The target is ribose 5-phosphate isomerase B from Pseudomonadota.

Target sequence: MKIAVASDHAGLELKNFIRDFLKEKKFEVADLGTQNDCSVDYPVYADKMAAQILARKADLGVLVCGTGIGISIRANRHKGIRAALLYSDDVAVMAKKHNNANVIVFGGRTMDKNDVIKRIELFLDAKFEGGRHQNRIDLLDK

Starting minibinder: GPVSEEERANLLRFAEMIERYSPVLAERLRELLEQGASKEELRELLEIMMEIYMAQVEREANQ

Folding the sequences together gives this model.
Amino acid sequence: MKIAVASDHAGLELKNFIRDFLKEKKFEVADLGTQNDCSVDYPVYADKMAAQILARKADLGVLVCGTGIGISIRANRHKGIRAALLYSDDVAVMAKKHNNANVIVFGGRTMDKNDVIKRIELFLDAKFEGGRHQNRIDLLDK
Amino acid sequence: GPVSEEERANLLRFAEMIERYSPVLAERLRELLEQGASKEELRELLEIMMEIYMAQVEREANQ
Repeated sequence: MKIAVASDHAGLELKNFIRDFLKEKKFEVADLGTQNDCSVDYPVYADKMAAQILARKADLGVLVCGTGIGISIRANRHKGIRAALLYSDDVAVMAKKHNNANVIVFGGRTMDKNDVIKRIELFLDAKFEGGRHQNRIDLLDK
Repeated sequence: GPVSEEERANLLRFAEMIERYSPVLAERLRELLEQGASKEELRELLEIMMEIYMAQVEREANQ
């Protein structure tokens, strides 16, 4: 399983923590940046992630900004992207089971890193249920 | 360097082609062209746009 990670400067520390955790778990990880704490515009990283997911260069994307809200909004502007902000344990499970998210999103200023790792594990362990949920997903892009 | 009139026309056609997949990228390209962006300023955006466009065309071909 190949996972891509990206963030703006506000999400940099959390992205690096997530990247190192996923590498320790033996996932193949592509780090799309940012690489330092210089101020950058988060939409660029959402767009880079969309390209990776849509081209099937990664199976899952992880995006981080300050709250996660802005970067998730931008990622969802691309047809075929299903970015989910994982603001609770239940949401992490449901984002897989019901929404088949292909991008998961966290906030570097708003979320504890240990909660984030737990939600990544919950998401990865869950299974997409298909059926009526697939029918609803099909409507997202018309 | 600066974008020629011929290059501008080609880029506007590209914006039209990607609009149905990523309207935000089409809008951004048009905005930068209107602002007189150089080829260097457009490079990263165009690379992202091309990768997304090719991926979307391939996905539709396999549906």

All structures and binding changes here come from a computational model, and none was measured.

Round 1 tried p.Arg13Lys + p.Gln56His + p.Asn62Glu, and the variant's interaction was predicted to gain strength over the starting design. In binder helix 3, Gln56 had rested against target Leu54 and hydrogen-bonded to the backbone of target Lys79. His56 kept both contacts and also packed against Lys79. Glu62 formed a salt bridge with target Arg56, where Asn62 had made no steady contact, and binder Arg59 picked up a hydrogen bond to the target's Leu54 backbone. Position 13, in helix 1, had no steady contact either way. The extra packing and charge pairing plausibly helped, though no change was isolated. This became the working design.

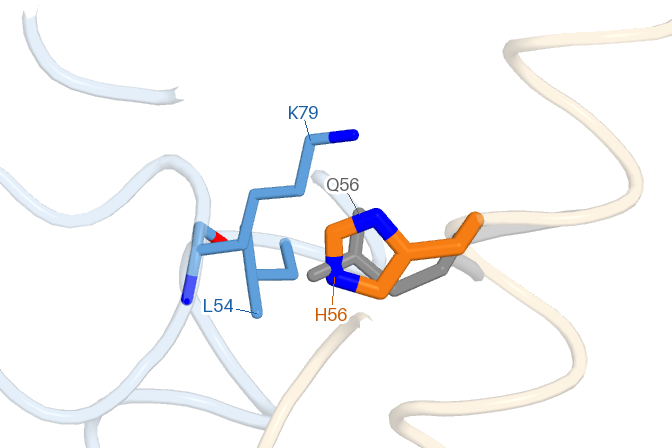
Close-up of p.Gln56His, with the old side chain in gray, the new one in orange, and target residues Leu54 and Lys79 in blue. In every panel, a dashed line is a polar contact in that particular model; the discussion ignores those that don't recur across predictions.

Round 2 was p.Arg20Gln + p.Val24Ile + p.Glu51His, which, according to the prediction, made the binder far worse at holding the target. Arg20 in helix 1 had only grazed target Lys79, while Val24 in helix 2 had sat against target Arg74 and Arg77. Glu51 in helix 3 had touched target Ala51 and Ala55 and formed a salt bridge with Lys57. The variant could not be placed reliably, so the loss of that acidic partner is only one possible cause.

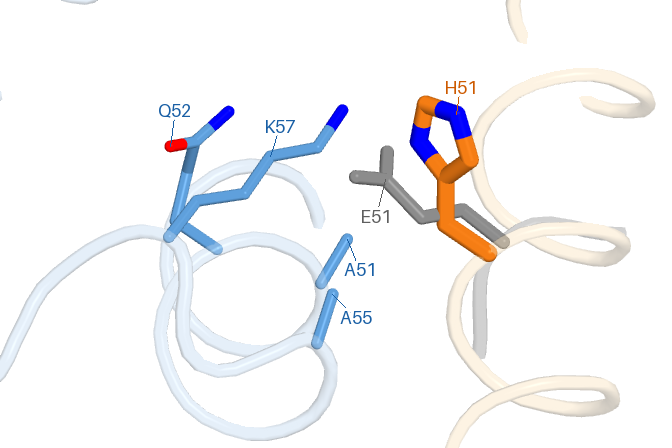
Close-up of p.Glu51His with target Ala51, Gln52, Ala55 and Lys57.

Round 3 tested p.Ile52Leu alone, and the predicted interaction was much weaker than that of the working design. Ile52 in helix 3 had nestled against target Ala51 and Leu54, but with leucine no trustworthy binding arrangement emerged. The two side chains are equally large and similarly hydrophobic, which suggests that this patch is sensitive to where the side chain branches.

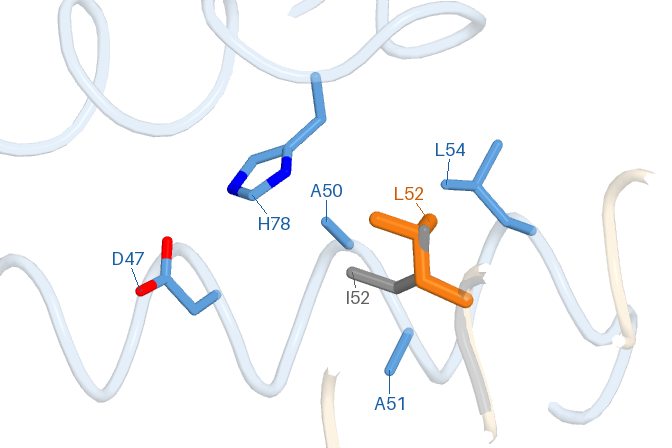
The p.Ile52Leu variant laid onto the earlier pose, with target Asp47, Ala50, Ala51, Leu54 and His78.

Round 4 combined p.Tyr21Trp + p.Glu51Asp + p.Arg59Ile, leaving the binder severely impaired in predicted binding. Tyr21 in helix 1 had shared a backbone-to-backbone hydrogen bond with target Lys79, Glu51 had paired with target Lys57, and Arg59 had bonded to the target's Leu54 backbone. Aspartate keeps the charge but has less reach, and isoleucine has no side-chain hydrogen-bond donor. With no dependable model of the complex, neither explanation could be checked.

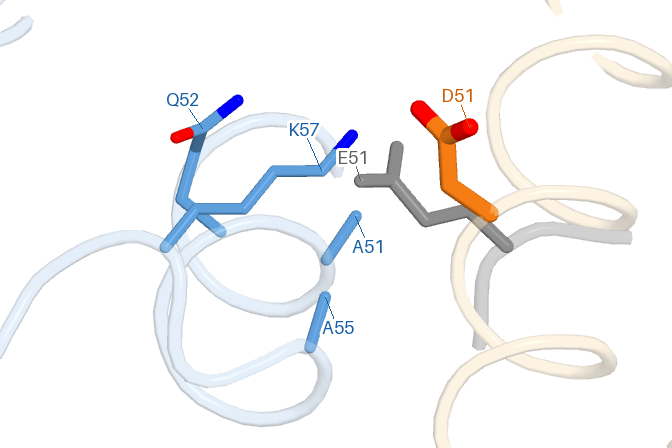
Close-up of p.Glu51Asp with target Ala51, Gln52, Ala55 and Lys57.

Round 5 made the single change p.Glu44Phe, and in predicted binding the variant was greatly impaired. Glu44 in helix 3 had formed a salt bridge with target Lys48. Phenylalanine instead lay against target Val44 and Lys48, and this nonpolar contact apparently could not make up for the charge pair.

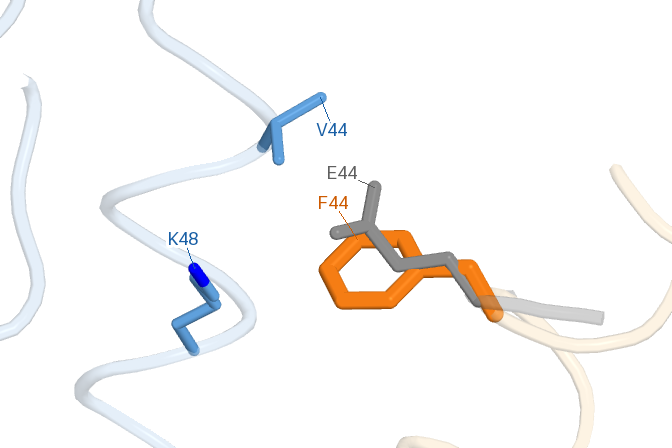
Close-up of p.Glu44Phe with target Val44 and Lys48.

Round 6 tried p.Arg59Gln, and the modelled interaction kept roughly the strength of the working design. Glutamine preserved the hydrogen bond to the target's Leu54 backbone and removed a positive charge lying near target Arg56. Binder Ile52 also gained contact with target Ala50. Relieving the like-charge pairing brought no clear benefit, so Arg59 stayed.

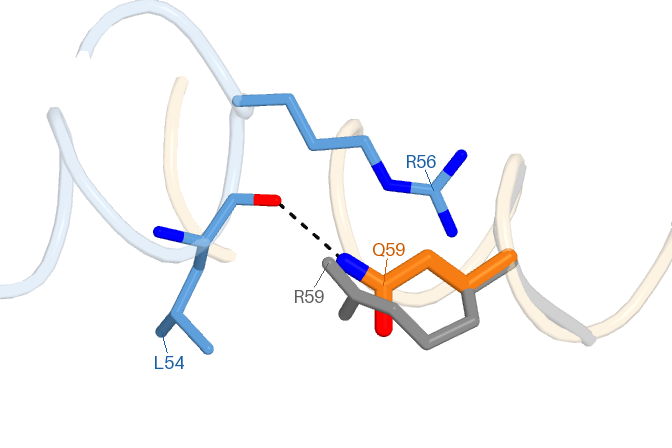
Close-up of p.Arg59Gln with target Leu54 and Arg56.

Round 7 brought in p.Ile48Tyr + p.Glu51Ser + p.Ile52Trp, and the prediction had the binder holding the target far less well. In helix 3, Ile48 had leaned on target Asp47 and Lys48, and Ile52 on Ala51 and Leu54. No convincing complex was found. Two bulky rings may have crowded this closely packed face, and serine could not supply Glu51's salt bridge to target Lys57.

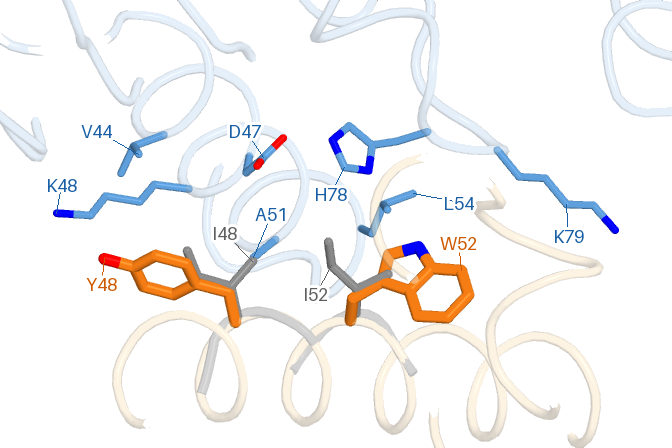
The variant with p.Ile48Tyr + p.Ile52Trp laid onto the earlier pose, with target Val44, Asp47, Lys48, Ala51, Leu54, His78 and Lys79.

Round 8 was p.Glu44Asp + p.Ala55Gly + p.His56Glu, whose computed interaction was much weaker than the working design's. Asp44 and Glu56 made no steady contacts, giving up the links to target Lys48, Leu54 and Lys79. Binder Ala55 had packed against target Leu54 and Ala55, whereas glycine only brushed the latter. Binder Ile52 also lost target Leu54, and the Glu62 salt bridge disappeared. New contacts, including binder Pro23 against target Lys79, seemingly did not offset this broad loosening along helix 3.

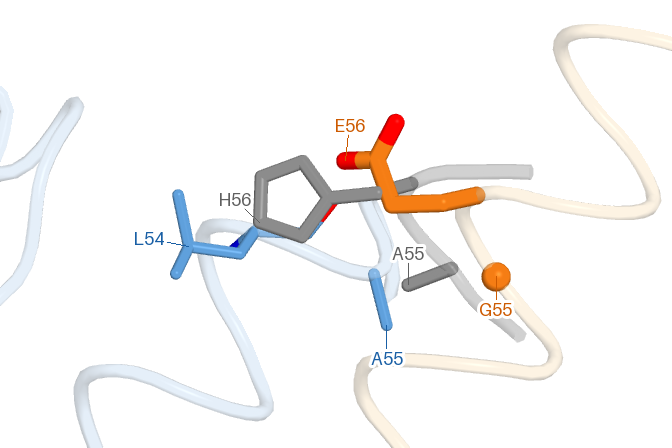
Close-up of p.Ala55Gly + p.His56Glu, with the old binder laid onto the new pose beside target Leu54 and Ala55.

Round 9 tested p.Val24Phe, and relative to the working design the binder was heavily impaired in predicted binding. The ring kept valine's contacts with target Arg74 and Arg77 and added His78. However, binder Tyr21 lost its backbone bond to target Lys79, loop residue Ser22 lost its hydrogen bond to target His78, and Leu25 left target Asp47. The larger side chain probably pushed its neighbors out of position.

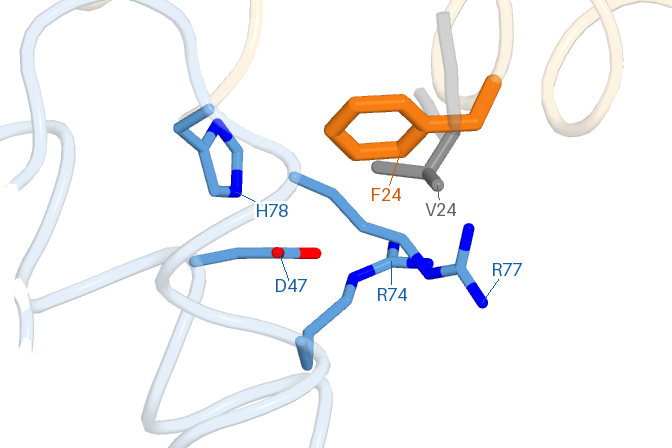
Close-up of p.Val24Phe with target Asp47, Arg74, Arg77 and His78.

Round 10 combined p.Ser22Asp + p.Glu44Trp + p.Ala55Gln, and binding was predicted to be badly impaired. The changes altered the hydrogen-bond partner of target His78, removed the acid facing target Lys48, and enlarged the small residue against target Leu54 and Ala55. The variant's placement was too uncertain to tell which mattered most.

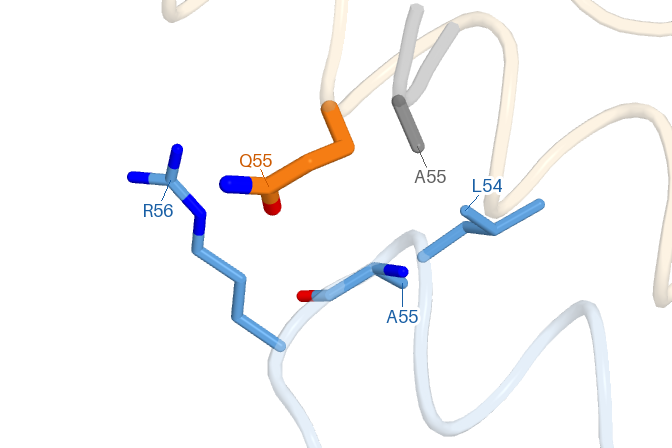
Close-up of p.Ala55Gln with target Leu54, Ala55 and Arg56.

Round 11 tried p.Ile52Tyr, and the modelled interaction lost a great deal of strength against the working design. Where isoleucine had fitted against target Ala51 and Leu54, tyrosine yielded no reliable arrangement. Since leucine had also fared poorly, the likely requirement was isoleucine's particular shape, beyond simply having a compact side chain.

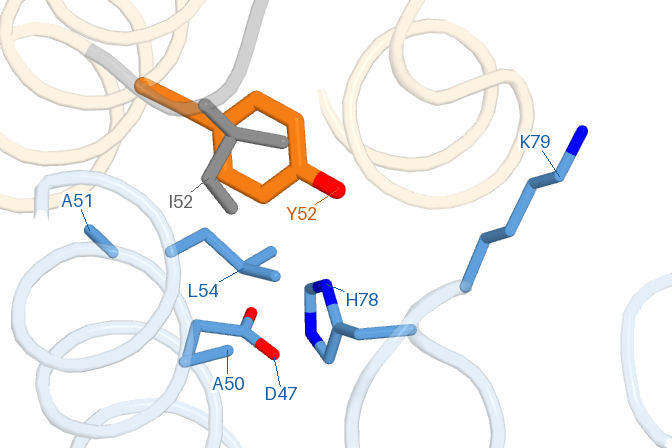
Close-up of p.Ile52Tyr with target Asp47, Ala50, Ala51, Leu54, His78 and Lys79.

Round 12 was p.Leu25Gln, which the prediction said made the binder much worse at holding the target. Leu25 in helix 2 had packed against target Asp47 and His78, and the glutamine variant could not be positioned with confidence. Although those target residues are polar, they seem to be better covered by a hydrophobic side chain. Leucine may also have supported the binder's own fold.

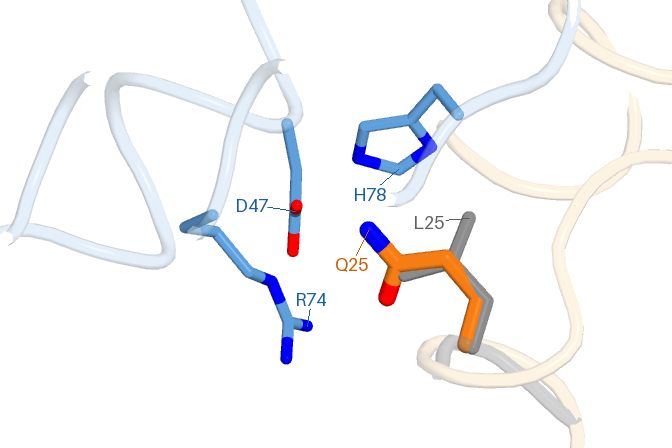
The p.Leu25Gln variant laid onto the earlier pose, with target Asp47, Arg74 and His78.

Round 13 introduced p.Glu44Gln + p.Ile48Tyr + p.Arg59Ile, giving a predicted interaction far weaker than that of the working design. The binder shifted on the target. Gln44 had no steady contact, Tyr48 left target Asp47 to lie against Leu32, Lys48, Ala51 and Gln52, and Ile59 traded the bond to target Leu54 for packing on Lys79. Binder Tyr21 and Ser22 switched their hydrogen bonds from target Lys79 and His78 to Arg74 and Asp47. The new arrangement appeared to be a poor substitute, though no one change could be blamed.

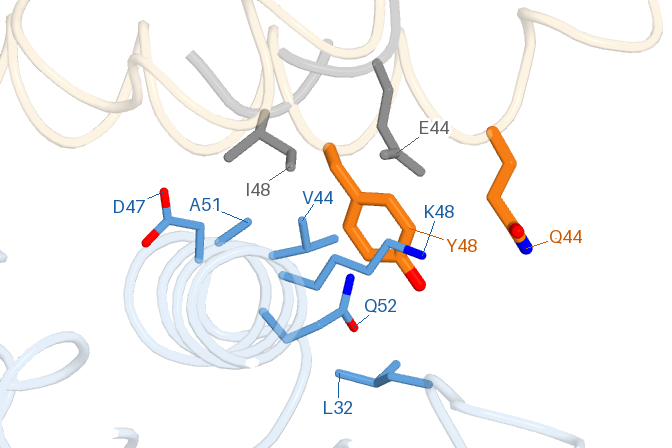
Close-up of p.Glu44Gln + p.Ile48Tyr with target Leu32, Val44, Asp47, Lys48, Ala51 and Gln52.

Round 14 tested p.Arg59Glu, and the binder was sharply impaired in computed binding. Glutamate formed a salt bridge with target Arg56 but lost the hydrogen bond to the target's Leu54 backbone. Arginine and glutamine can both donate a side-chain hydrogen bond, and glutamate ordinarily cannot. That bond therefore seemed to matter more than matching the nearby charge.

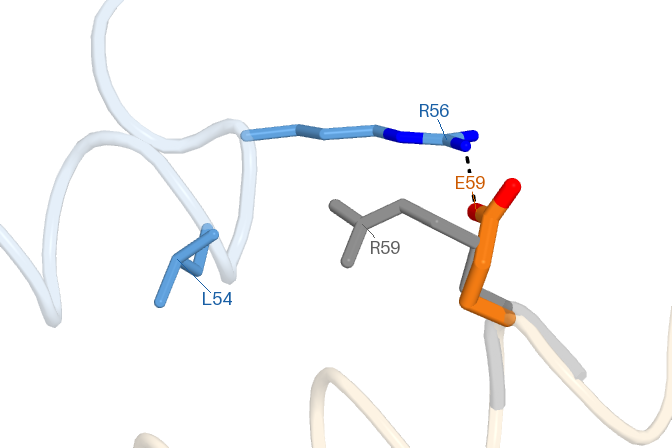
Close-up of p.Arg59Glu with target Leu54 and Arg56.

Round 15 tried p.Glu44Asp on its own, and predicted binding was greatly impaired. The salt bridge to target Lys48 vanished, with no steady contact replacing it. Aspartate is one methylene shorter than glutamate, so together with the phenylalanine result this suggested that the position needs both negative charge and reach.

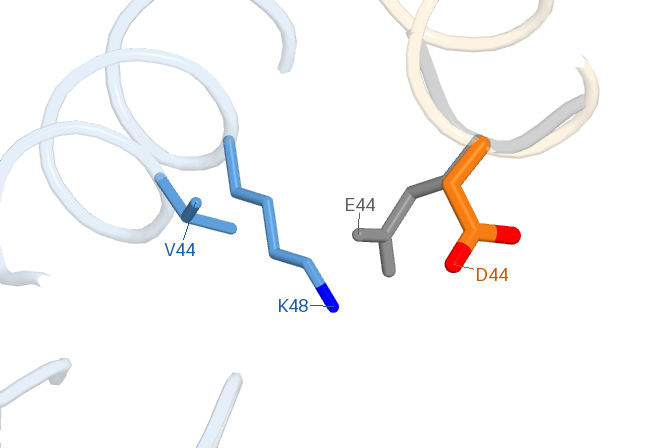
Close-up of p.Glu44Asp with target Val44 and Lys48.

Round 16 was p.His56Trp, and the interaction was predicted to gain strength over the working design. Tryptophan gave up histidine's hydrogen bond to the target's Lys79 backbone but still packed against Leu54 and Lys79. Binder Glu44 added packing against target Lys48, and Arg59 against target Leu54 and Arg56. The broad indole ring probably covered the leucine and the lysine's hydrocarbon stem well enough to outweigh the lost bond. The change was kept.

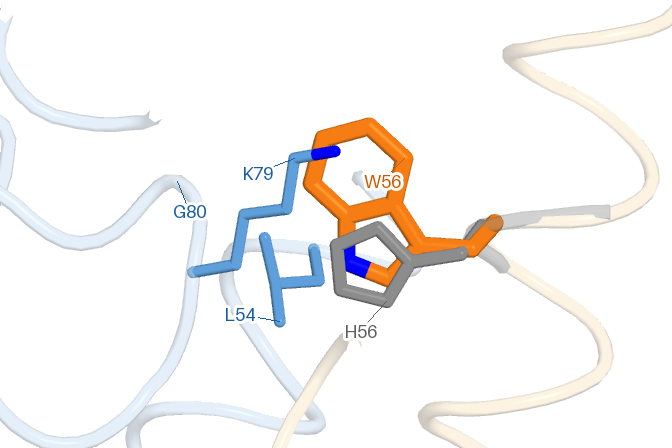
Close-up of p.His56Trp with target Leu54, Lys79 and Gly80.

That variant was the best overall. It differed from the start by p.Arg13Lys + p.Gln56Trp + p.Asn62Glu, with better predicted binding and a confidently modelled interface.

Final sequence: GPVSEEERANLLKFAEMIERYSPVLAERLRELLEQGASKEELRELLEIMMEIYMAWVEREAEQ

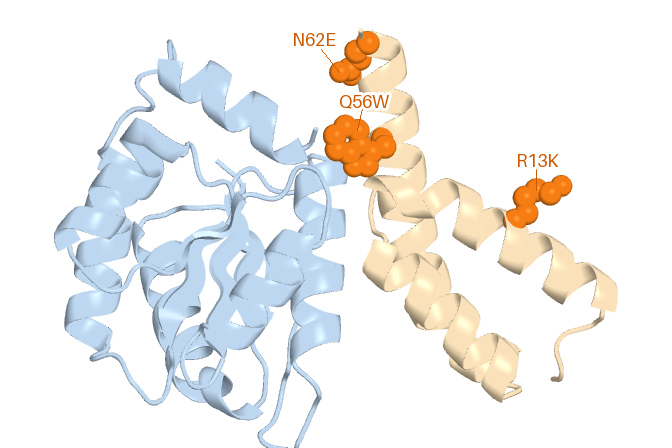
The whole final complex, with the target in pale blue, the binder in pale orange and the side chains that differ from the start as orange spheres.

For this target, the predictions favored a closely fitted hydrophobic face on binder helix 3: Ile48, Ile52 and a small Ala55 along the target helix from Asp47 to Ala55, plus a large aromatic at position 56 against target Leu54 and Lys79. Around that face they favored glutamates at 44, 51 and 62, paired with target Lys48, Lys57 and Arg56, and a hydrogen-bond donor such as arginine or glutamine at 59. Positions 48, 51, 55 and 62 were only changed in combinations, so their preferences are less certain.

The other side of the interface did best with a compact Val24 against target Arg74 and Arg77, a hydrophobic Leu25 against Asp47 and His78, and intact hydrogen bonds from Ser22 and the Tyr21 backbone to target His78 and Lys79. The predictions argued against reshaping Ile52, putting a ring at 24, making 25 polar, shortening or neutralizing Glu44, and trading the hydrogen bond at 59 for a salt bridge.